# Nanobody Swaps Against a BON Domain-Containing Protein

The target is a BON domain-containing protein from Hyphomicrobiales, possibly one domain of a longer chain: MAWWIPGSRDVINGIAVTPPEQDAPILVEEAVRLALEKDPLVDAAQVRVGVRRRVVRLTGWTKTEAIRAAAEADAWFVFSVDDVINEIEVGS

The binder is a nanobody, numbered straight along the chain rather than by an antibody scheme, and it starts as: QVQLVESGGGLVQAGGSLRLACIASGRTSSILAMAWFRQAPGKEREFVAAIKVENGYTYYGESVKGRFTISRDNAKNTVYLQMNRLKPEDTAVYFCAALVILSSSSSTIRSKRFWGQGTQVTVSS

Here is the predicted structure of the unmutated complex.
Amino acid sequence: MAWWIPGSRDVINGIAVTPPEQDAPILVEEAVRLALEKDPLVDAAQVRVGVRRRVVRLTGWTKTEAIRAAAEADAWFVFSVDDVINEIEVGS
Amino acid sequence: QVQLVESGGGLVQAGGSLRLACIASGRTSSILAMAWFRQAPGKEREFVAAIKVENGYTYYGESVKGRFTISRDNAKNTVYLQMNRLKPEDTAVYFCAALVILSSSSSTIRSKRFWGQGTQVTVSS
Repeated sequence: MAWWIPGSRDVINGIAVTPPEQDAPILVEEAVRLALEKDPLVDAAQVRVGVRRRVVRLTGWTKTEAIRAAAEADAWFVFSVDDVINEIEVGS
Repeated sequence: QVQLVESGGGLVQAGGSLRLACIASGRTSSILAMAWFRQAPGKEREFVAAIKVENGYTYYGESVKGRFTISRDNAKNTVYLQMNRLKPEDTAVYFCAALVILSSSSSTIRSKRFWGQGTQVTVSS
């Protein structure tokens, strides 16, 4: 069962969030990961991406608030994303 | 808090060019990124291009990659969209967007996307 979140969700479909034209959540997740990998500010290995419907959830760790904000922006501008839940922790 | 004003739209023949501008005002110090979206009649709003403020990194939608260029004036909160080799399918209302940090903590960040009023681009064949 492909469940990435509990709570207010069509939870079984955490991987089913799709671009408007197709029901392909894995394509959205891969696009966000690619954007993170291309961003020179972001160590993509430190960031986990989940997608449900048109909502992206980011978790993991970044060294600075600026890097976390860069990852936030990367997710917002990949496909027609409706919301980003950013729970990346910032170290010091 | 953040106001966005687009300009530069109009009517152009296929194969032509236009340059859109978007000026941000208000509480602009919290802007992370600025972007262009577009919406054709009867369709959902779609992503066109974005630029991140901190490092100038750019993204493009697949349908405009290679034809459109987003850029930012380094002295102002203004972004531009240079649109070349325009096609009738580029006809849409173009919206400027700004992604703004509302709050942050060691464990979360909250942001919001603000929209401009839009500028019409019409490409005739």

Every structure and every outcome here is computed, with variants judged by scoring their modelled interfaces and not by experiment.

## S106W

S106 sits in CDR3, where its backbone pairs with the backbone of the target's V90. What happens when S106W puts a large aromatic side chain there?

Predicted affinity hardly moves, and the starting design remains the running best. W106 keeps the backbone pairing with V90, adds a backbone H-bond to R68 and packs on E89. The likely reason is that this position works mainly through its backbone, which the swap leaves in place.

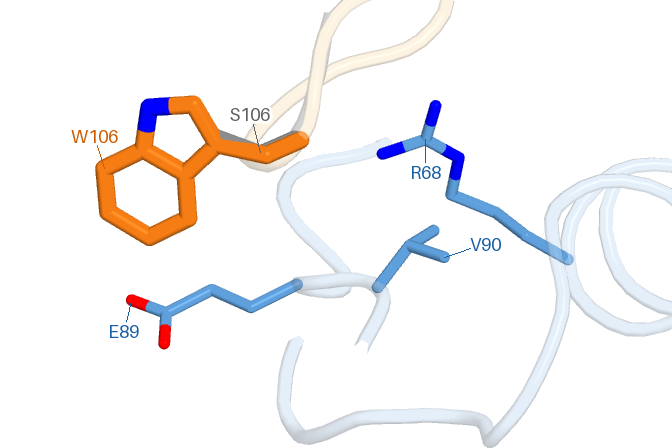
In this close-up of S106W, the old side chain is gray, the new one orange, and the target's R68, E89 and V90 are blue. Each close-up shows one of several predicted models, with close polar atoms joined by dashes; the text goes by what most predictions agree on, which may be fewer bonds.

## R113G

R113, near the end of CDR3, packs on the target's W76, and its side chain H-bonds to the backbone of V81. Can the interface do without that side chain, as R113G asks?

Predicted affinity decreases sharply, so the swap is dropped. The model no longer settles on a binding pose, which leaves no new contacts to read. Glycine has no side chain to cover W76 or reach V81, and that is probably the cause.

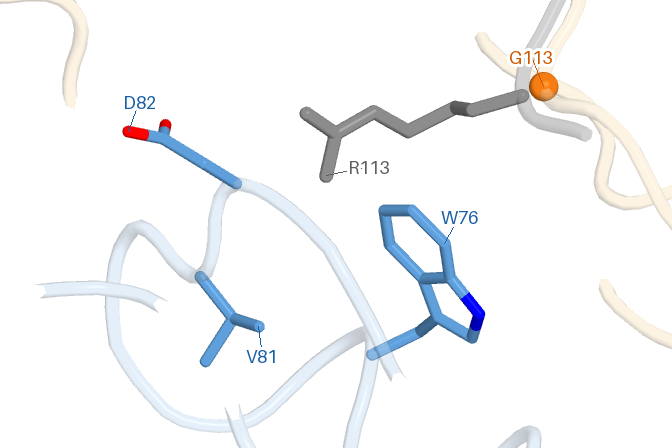
R113G is laid onto the earlier design's pose, beside the target's W76, V81 and D82.

## R113F

The same arginine can be replaced by something large but uncharged. Does R113F, which cannot make the H-bond to V81, keep enough of what R113 does?

It appears to: predicted affinity stays about level, and the running best is unchanged. The pose shifts, F113 packs on W76 and F77, and the binder's R110 forms a salt bridge with the target's D83. Aromatic packing probably makes up for the lost H-bond.

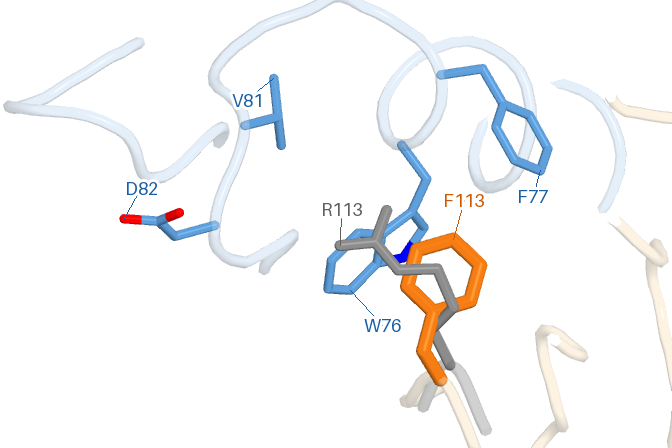
The close-up shows R113F with the target's W76, F77, V81 and D82.

## S111R

S111, also in CDR3, H-bonds to the target's E72 and W76. Would S111R, which places a long, positive side chain near the acidic E72, strengthen the contact?

The prediction is a large loss of affinity, and S111 stays. No reliable pose comes out of the model, so there are no contacts to explain the result. Opposite charges should suit each other here, so charge alone does not account for it.

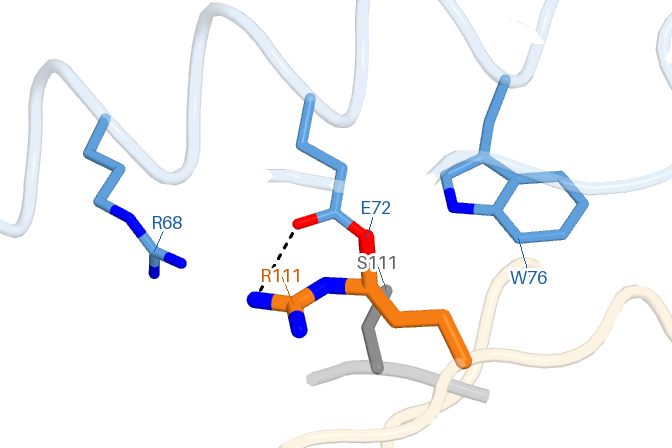
S111R is shown near the target's R68, E72 and W76.

## A50L, L99Y and S105E

Three swaps arrive together. A50 in CDR2 packs on the target's F77; L99 in CDR3 packs on A73 and W76; S105 in CDR3 makes a backbone H-bond to R68. Do a larger greasy residue, an aromatic one and an acid improve on them?

Predicted affinity falls a long way, and none of the three is kept. The binder loses its dependable pose. Added bulk at 50 and 99 may be hard to fit, but the trio cannot show which swap does the harm.

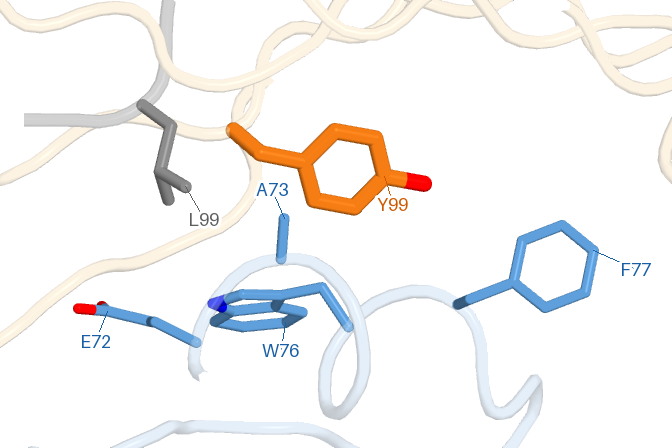
This view shows L99Y, one of the three swaps, with the target's E72, A73, W76 and F77.

## S106H

Back at S106, with its backbone pairing to V90, S106H tries a mid-sized, polar ring. Does the kind of side chain matter here after all?

Apparently not much: predicted affinity is practically the same, and the running best stands. H106 keeps the pairing with V90 and gains a backbone H-bond to R68, just as W106 does. Again the backbone seems to do the work.

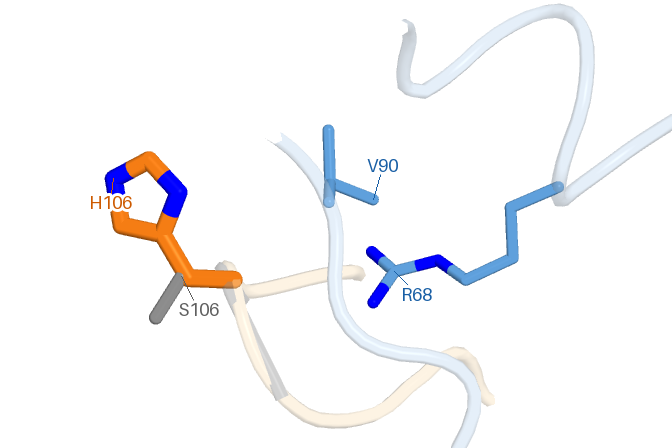
S106H is drawn with the target's R68 and V90.

## K52Y, L99I and S111A

K52 in CDR2 forms salt bridges with the target's D39 and D74 and packs on A73. L99 packs on A73 and W76, and S111 H-bonds to E72 and W76. What follows when K52Y, L99I and S111A give up the charge, reshape a greasy side chain and remove a hydroxyl?

Predicted affinity increases greatly, and all three swaps are carried forward in a new running best. The pose shifts. Y52 H-bonds to D39, D74 and the backbone of A70 while packing on A70, A73 and F77; I99 keeps L99's contacts; A111 packs on E72 and makes a backbone H-bond to it. Tyrosine can combine polar and greasy contacts, a plausible source of the gain, though the swaps are not separated.

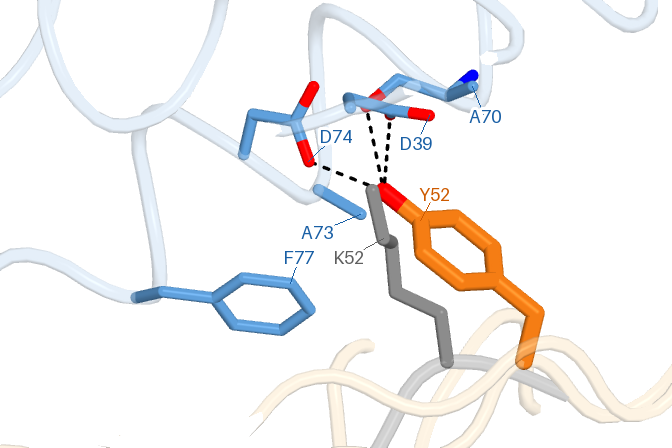
K52Y, one of the three swaps, appears with the target's D39, A70, A73, D74 and F77.

## Y52F, S106R and I109E

In the running best, Y52 has the contacts just described, S106 makes a backbone H-bond to R68, and I109 in CDR3 packs on R68, A69 and N86. Can the binder accept Y52F, S106R and I109E at once?

The model predicts a steep drop in affinity, and the three are discarded. F52 still packs on A70, A73 and F77 but loses every H-bond, R106 only grazes R68, and E109 lies close to the target's D83. Repulsion between those two acids is a likely contributor, though not an isolated one.

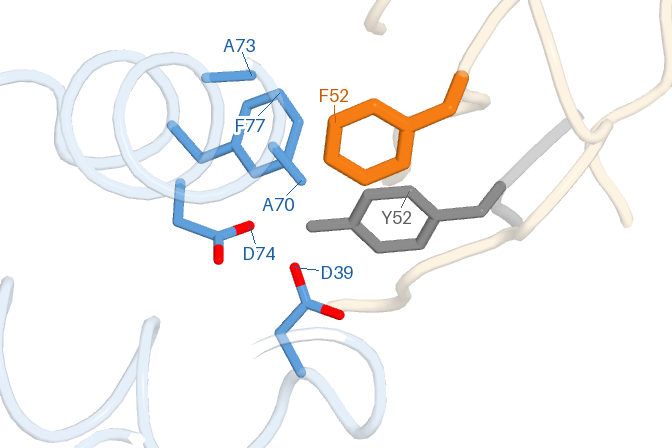
Y52F is shown beside the target's D39, A70, A73, D74 and F77.

## I109T

I109 packs on R68, A69 and N86. How does I109T, smaller and more polar, do by itself?

Predicted affinity decreases, plainly but less drastically, and I109 is retained. T109 H-bonds to R68, pairs backbone to backbone with N86 and packs on N86, but no longer packs on R68 or A69. The lost greasy surface probably outweighs the added H-bonds.

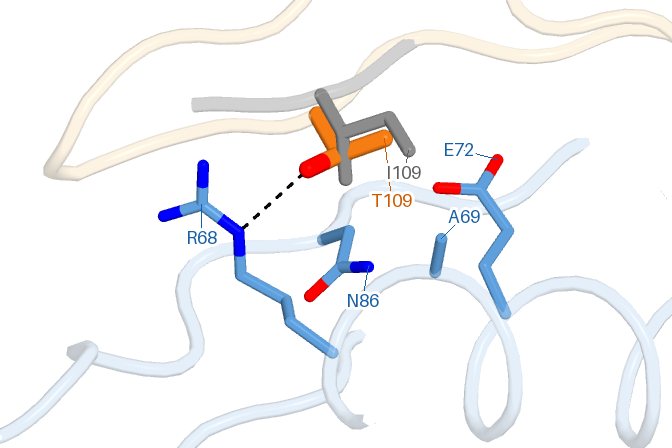
I109T is pictured with the target's R68, A69, E72 and N86.

## Y57F, Y59F and I99L

Y57 and Y59 are both in CDR2. Y57 packs on the target's L41, while Y59 packs on K38, D39 and F77 and H-bonds to D39. I99 packs on A73 and W76. Are the two tyrosine hydroxyls dispensable when Y57F and Y59F are joined by I99L?

This variant loses much of its predicted affinity, and the running best holds. F57 packs on P40 instead, F59 keeps D39 and F77 but not the H-bond, and L99 touches the same residues as I99. Losing the polar link to D39 may hurt, but the swaps are not tested singly.

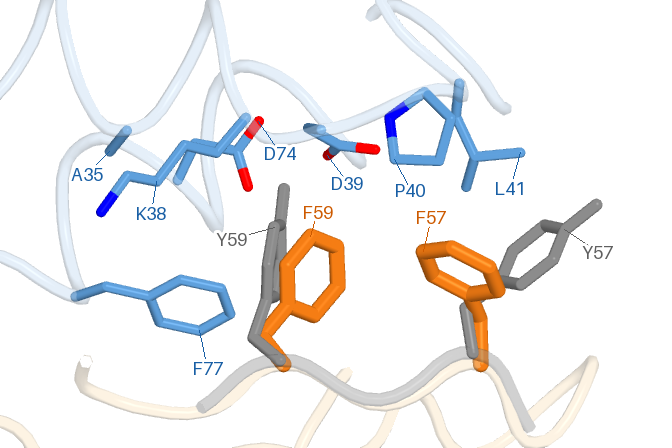
Y57F and Y59F are shown with target residues including K38, D39, P40, L41, D74 and F77.

## S107T

S107 in CDR3 makes a backbone H-bond to the target's R68. Does S107T, a slightly larger residue that keeps the hydroxyl, disturb it?

The H-bond goes, yet predicted affinity is essentially unchanged and S107 stays. T107 has only faint contact with R68 and I88. That single H-bond probably contributes little.

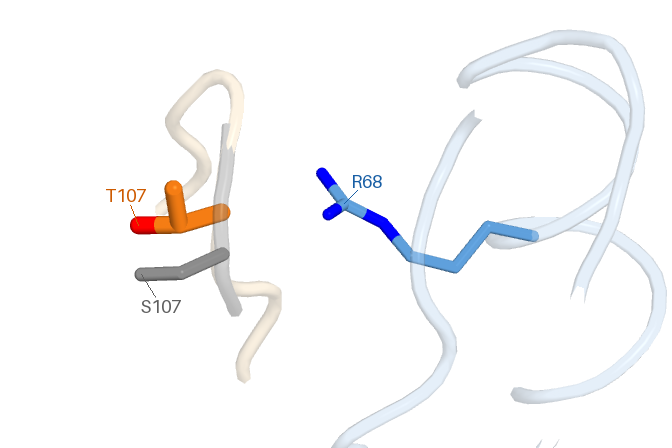
S107T is seen next to the target's R68.

## S105G, S106G and R110Y

S105 and S106 each make a backbone H-bond to R68, and R110, further along CDR3, forms a salt bridge with D83. What if S105G and S106G strip two side chains while R110Y removes a charge?

Predicted affinity drops heavily, and the swaps are rejected. G105 and G106 hold no lasting contact with the target, and Y110 just brushes D83. Losing the opposite charge beside D83 is one likely cost, but the glycines change at the same time.

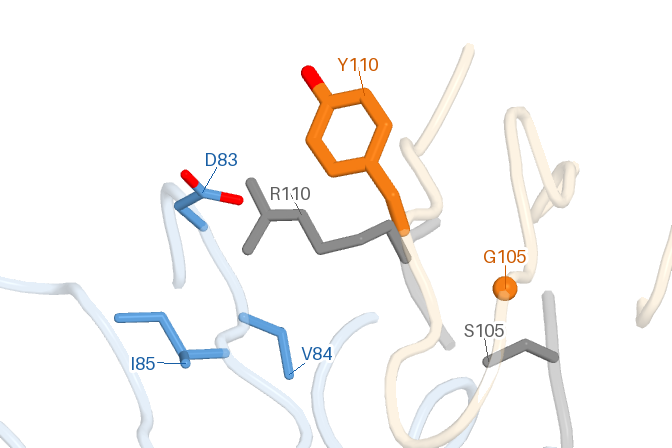
S105G and R110Y are drawn with the target's D83, V84 and I85.

## L32S

L32 in CDR1 packs on the target's A69 and A73. Does L32S, trading a greasy side chain for a small polar one, weaken the binder?

On the contrary, predicted affinity increases by a clear margin, and L32S joins the running best. S32 itself has no lasting contact. The pose shifts: Y59 now packs on A73, T108 packs on E87 and I109 pairs with the backbone of N86, while A33, A35 and A50 leave F77. The gain probably comes from this resettling rather than from serine itself.

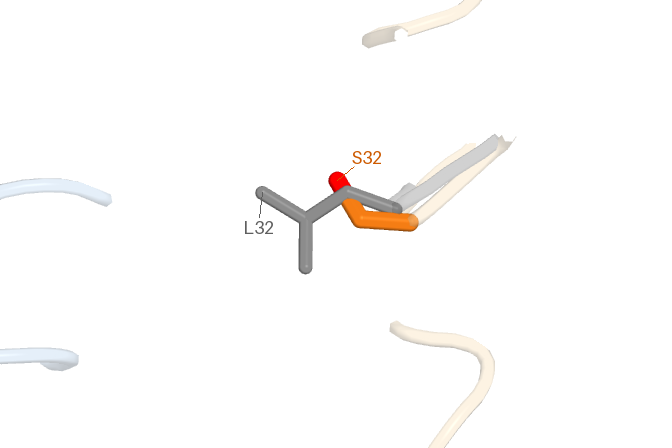
For L32S, the old binder is laid onto the new pose, and no target residue is close enough to be drawn.

## A111L

A111 now pairs backbone to backbone with the target's V84. Is there room for the larger, greasy side chain of A111L?

Predicted affinity decreases by a large amount, so alanine stays. L111 packs on E72 and makes a backbone H-bond to it, but the pose shifts, and Y59, T108 and I109 lose the contacts that came with L32S. Leucine's bulk probably pushes the loop out of its place.

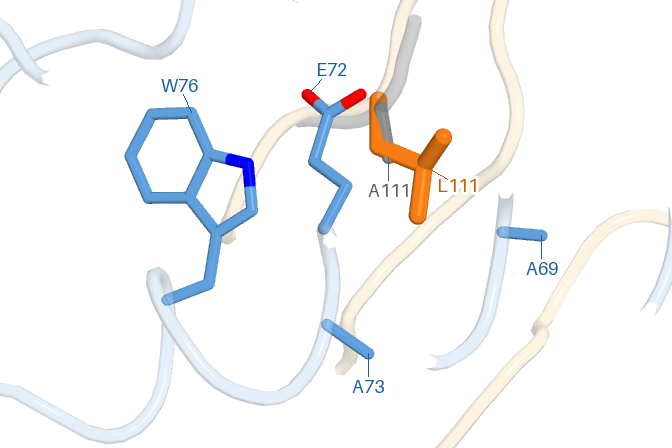
For A111L, the old binder is laid onto the new pose, near the target's A69, E72, A73 and W76.

## R113A

In the running best, R113's side chain H-bonds to the backbone of W76, V78, F79 and V81 and packs on W76, while its own backbone pairs with D82. How much of this survives R113A?

Too little, it seems: a severe loss of predicted affinity follows, and the arginine is kept. The model finds no pose it can trust. Alanine is too short to replace those side-chain contacts, the likeliest reason.

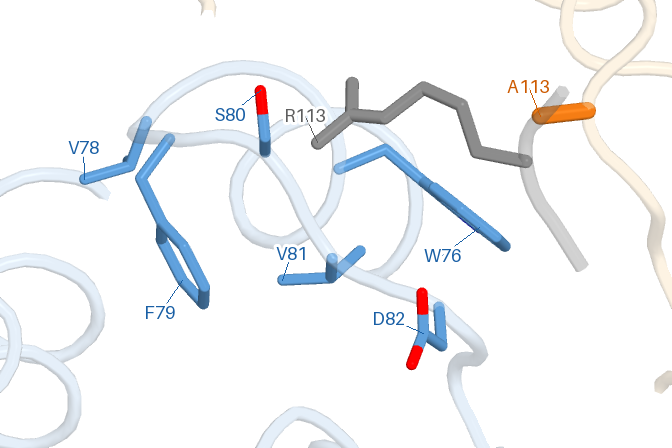
R113A is shown among the target's W76, V78, F79, S80, V81 and D82.

## Y52F, T108D and R110E

After the pose shift, Y52 packs on A73, T108 packs on E87 and R110 packs on I85. Can Y52F, T108D and R110E, which together add two acids, be tolerated?

Predicted affinity collapses, and the running best is untouched. No settled pose remains. Negative side chains near the target's E87 and D83 would be expected to repel, though the three swaps are not told apart.

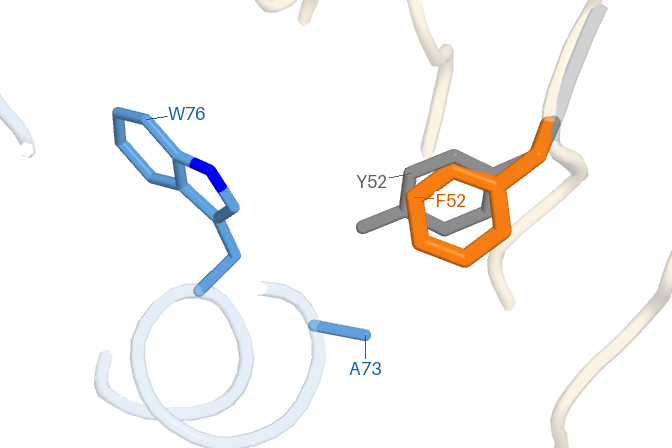
Y52F is laid onto the earlier design's pose, beside the target's A73 and W76.

## Y52K, S107R and R113H

Y52 packs on A73, S107 lightly touches R68, N86 and E87, and R113 has its full set of contacts around W76. What do Y52K, S107R and R113H, all basic or potentially so, make of the site?

They cost the binder most of its predicted affinity and are not adopted. The complex has no convincing pose. Histidine is shorter than arginine and may not reach as far, but blame cannot be assigned within the trio.

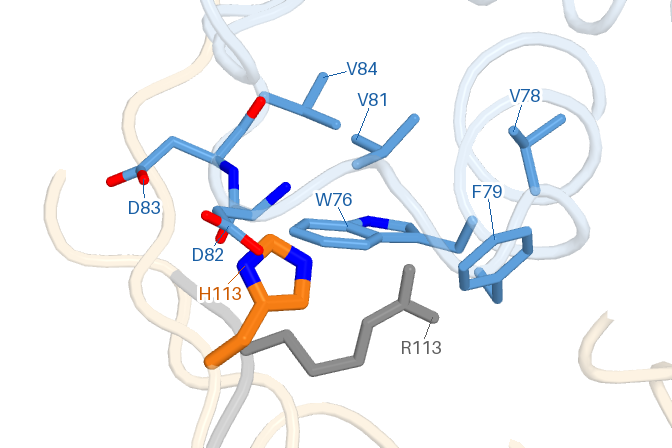
R113H is laid onto the earlier design's pose, near target residues including W76, V78, F79, V81 and D82.

## I99L, S105R and R113S

I99 packs on W76, S105 has no lasting contact, and R113 is as before. Does the combination of I99L, S105R and R113S hold together?

It does not: predicted affinity is far lower, and the swaps are left out. Once more the pose is lost. Serine at 113 is small, like the alanine that fails there alone, so it is a reasonable suspect, though not a proven one.

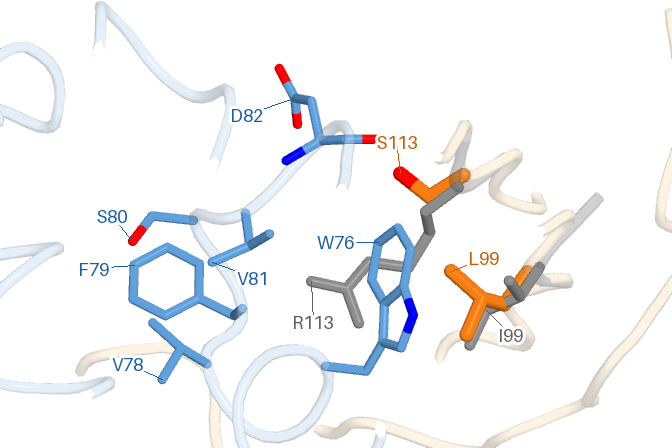
I99L and R113S are laid onto the earlier design's pose, with the target's W76, V78, F79, S80, V81 and D82.

## A111K

A111 pairs with the backbone of V84, close to E72. Can A111K use its positive charge where leucine does not fit?

It can, but without profit: predicted affinity comes out about even, and A111 remains. K111 keeps the V84 pairing, forms a salt bridge with E72 and packs on E72 and W76. The new charge pair may merely repay what lysine gives up in leaving water.

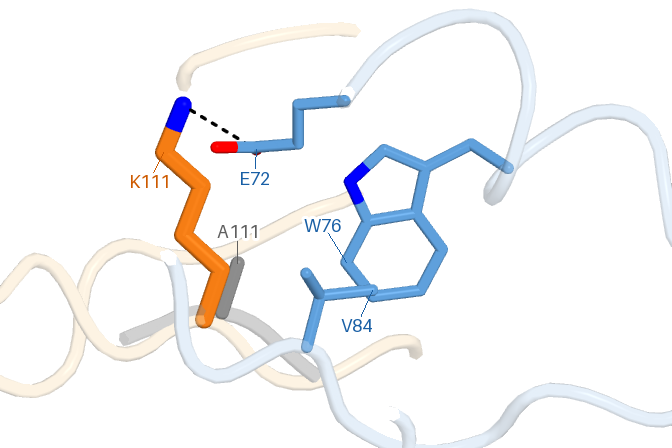
A111K is drawn with the target's E72, W76 and V84.

## The best design

The overall best is the variant carrying K52Y, L99I, S111A and L32S, with a predicted affinity far above that of the starting design: QVQLVESGGGLVQAGGSLRLACIASGRTSSISAMAWFRQAPGKEREFVAAIYVENGYTYYGESVKGRFTISRDNAKNTVYLQMNRLKPEDTAVYFCAAIVILSSSSSTIRAKRFWGQGTQVTVSS

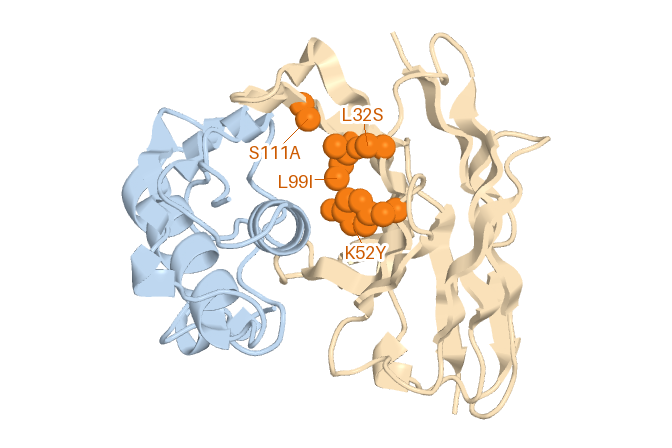
The whole final complex has the target in pale blue, the binder in pale orange, and the side chains that differ from the start as orange spheres.

## What this target wants from a binder

The predictions favor a binder that holds the target's W76 and F77 firmly and respects the acids around them. Position 113 matters most clearly: it needs a large side chain that covers W76. Arginine serves best in the final pose, phenylalanine matches it in the starting one, and glycine and alanine fail.

Position 109 favors a greasy side chain such as isoleucine, since threonine alone is worse. Position 111 suits alanine, and lysine does equally well beside E72; leucine fails there, as does arginine in the starting design. Tyrosine at 52 and isoleucine at 99 belong to the most successful group of swaps, but their separate shares are unknown. Tyrosine at 59 and arginine at 110 also look worth keeping, on the weaker evidence of combined swaps.

Some positions ask for little. Position 106 accepts tryptophan or histidine, 107 accepts threonine, and 32 does better with serine than with leucine. What the predictions advise against is a small residue at 113 and, more tentatively, new acids in CDR3 near D83 and E87.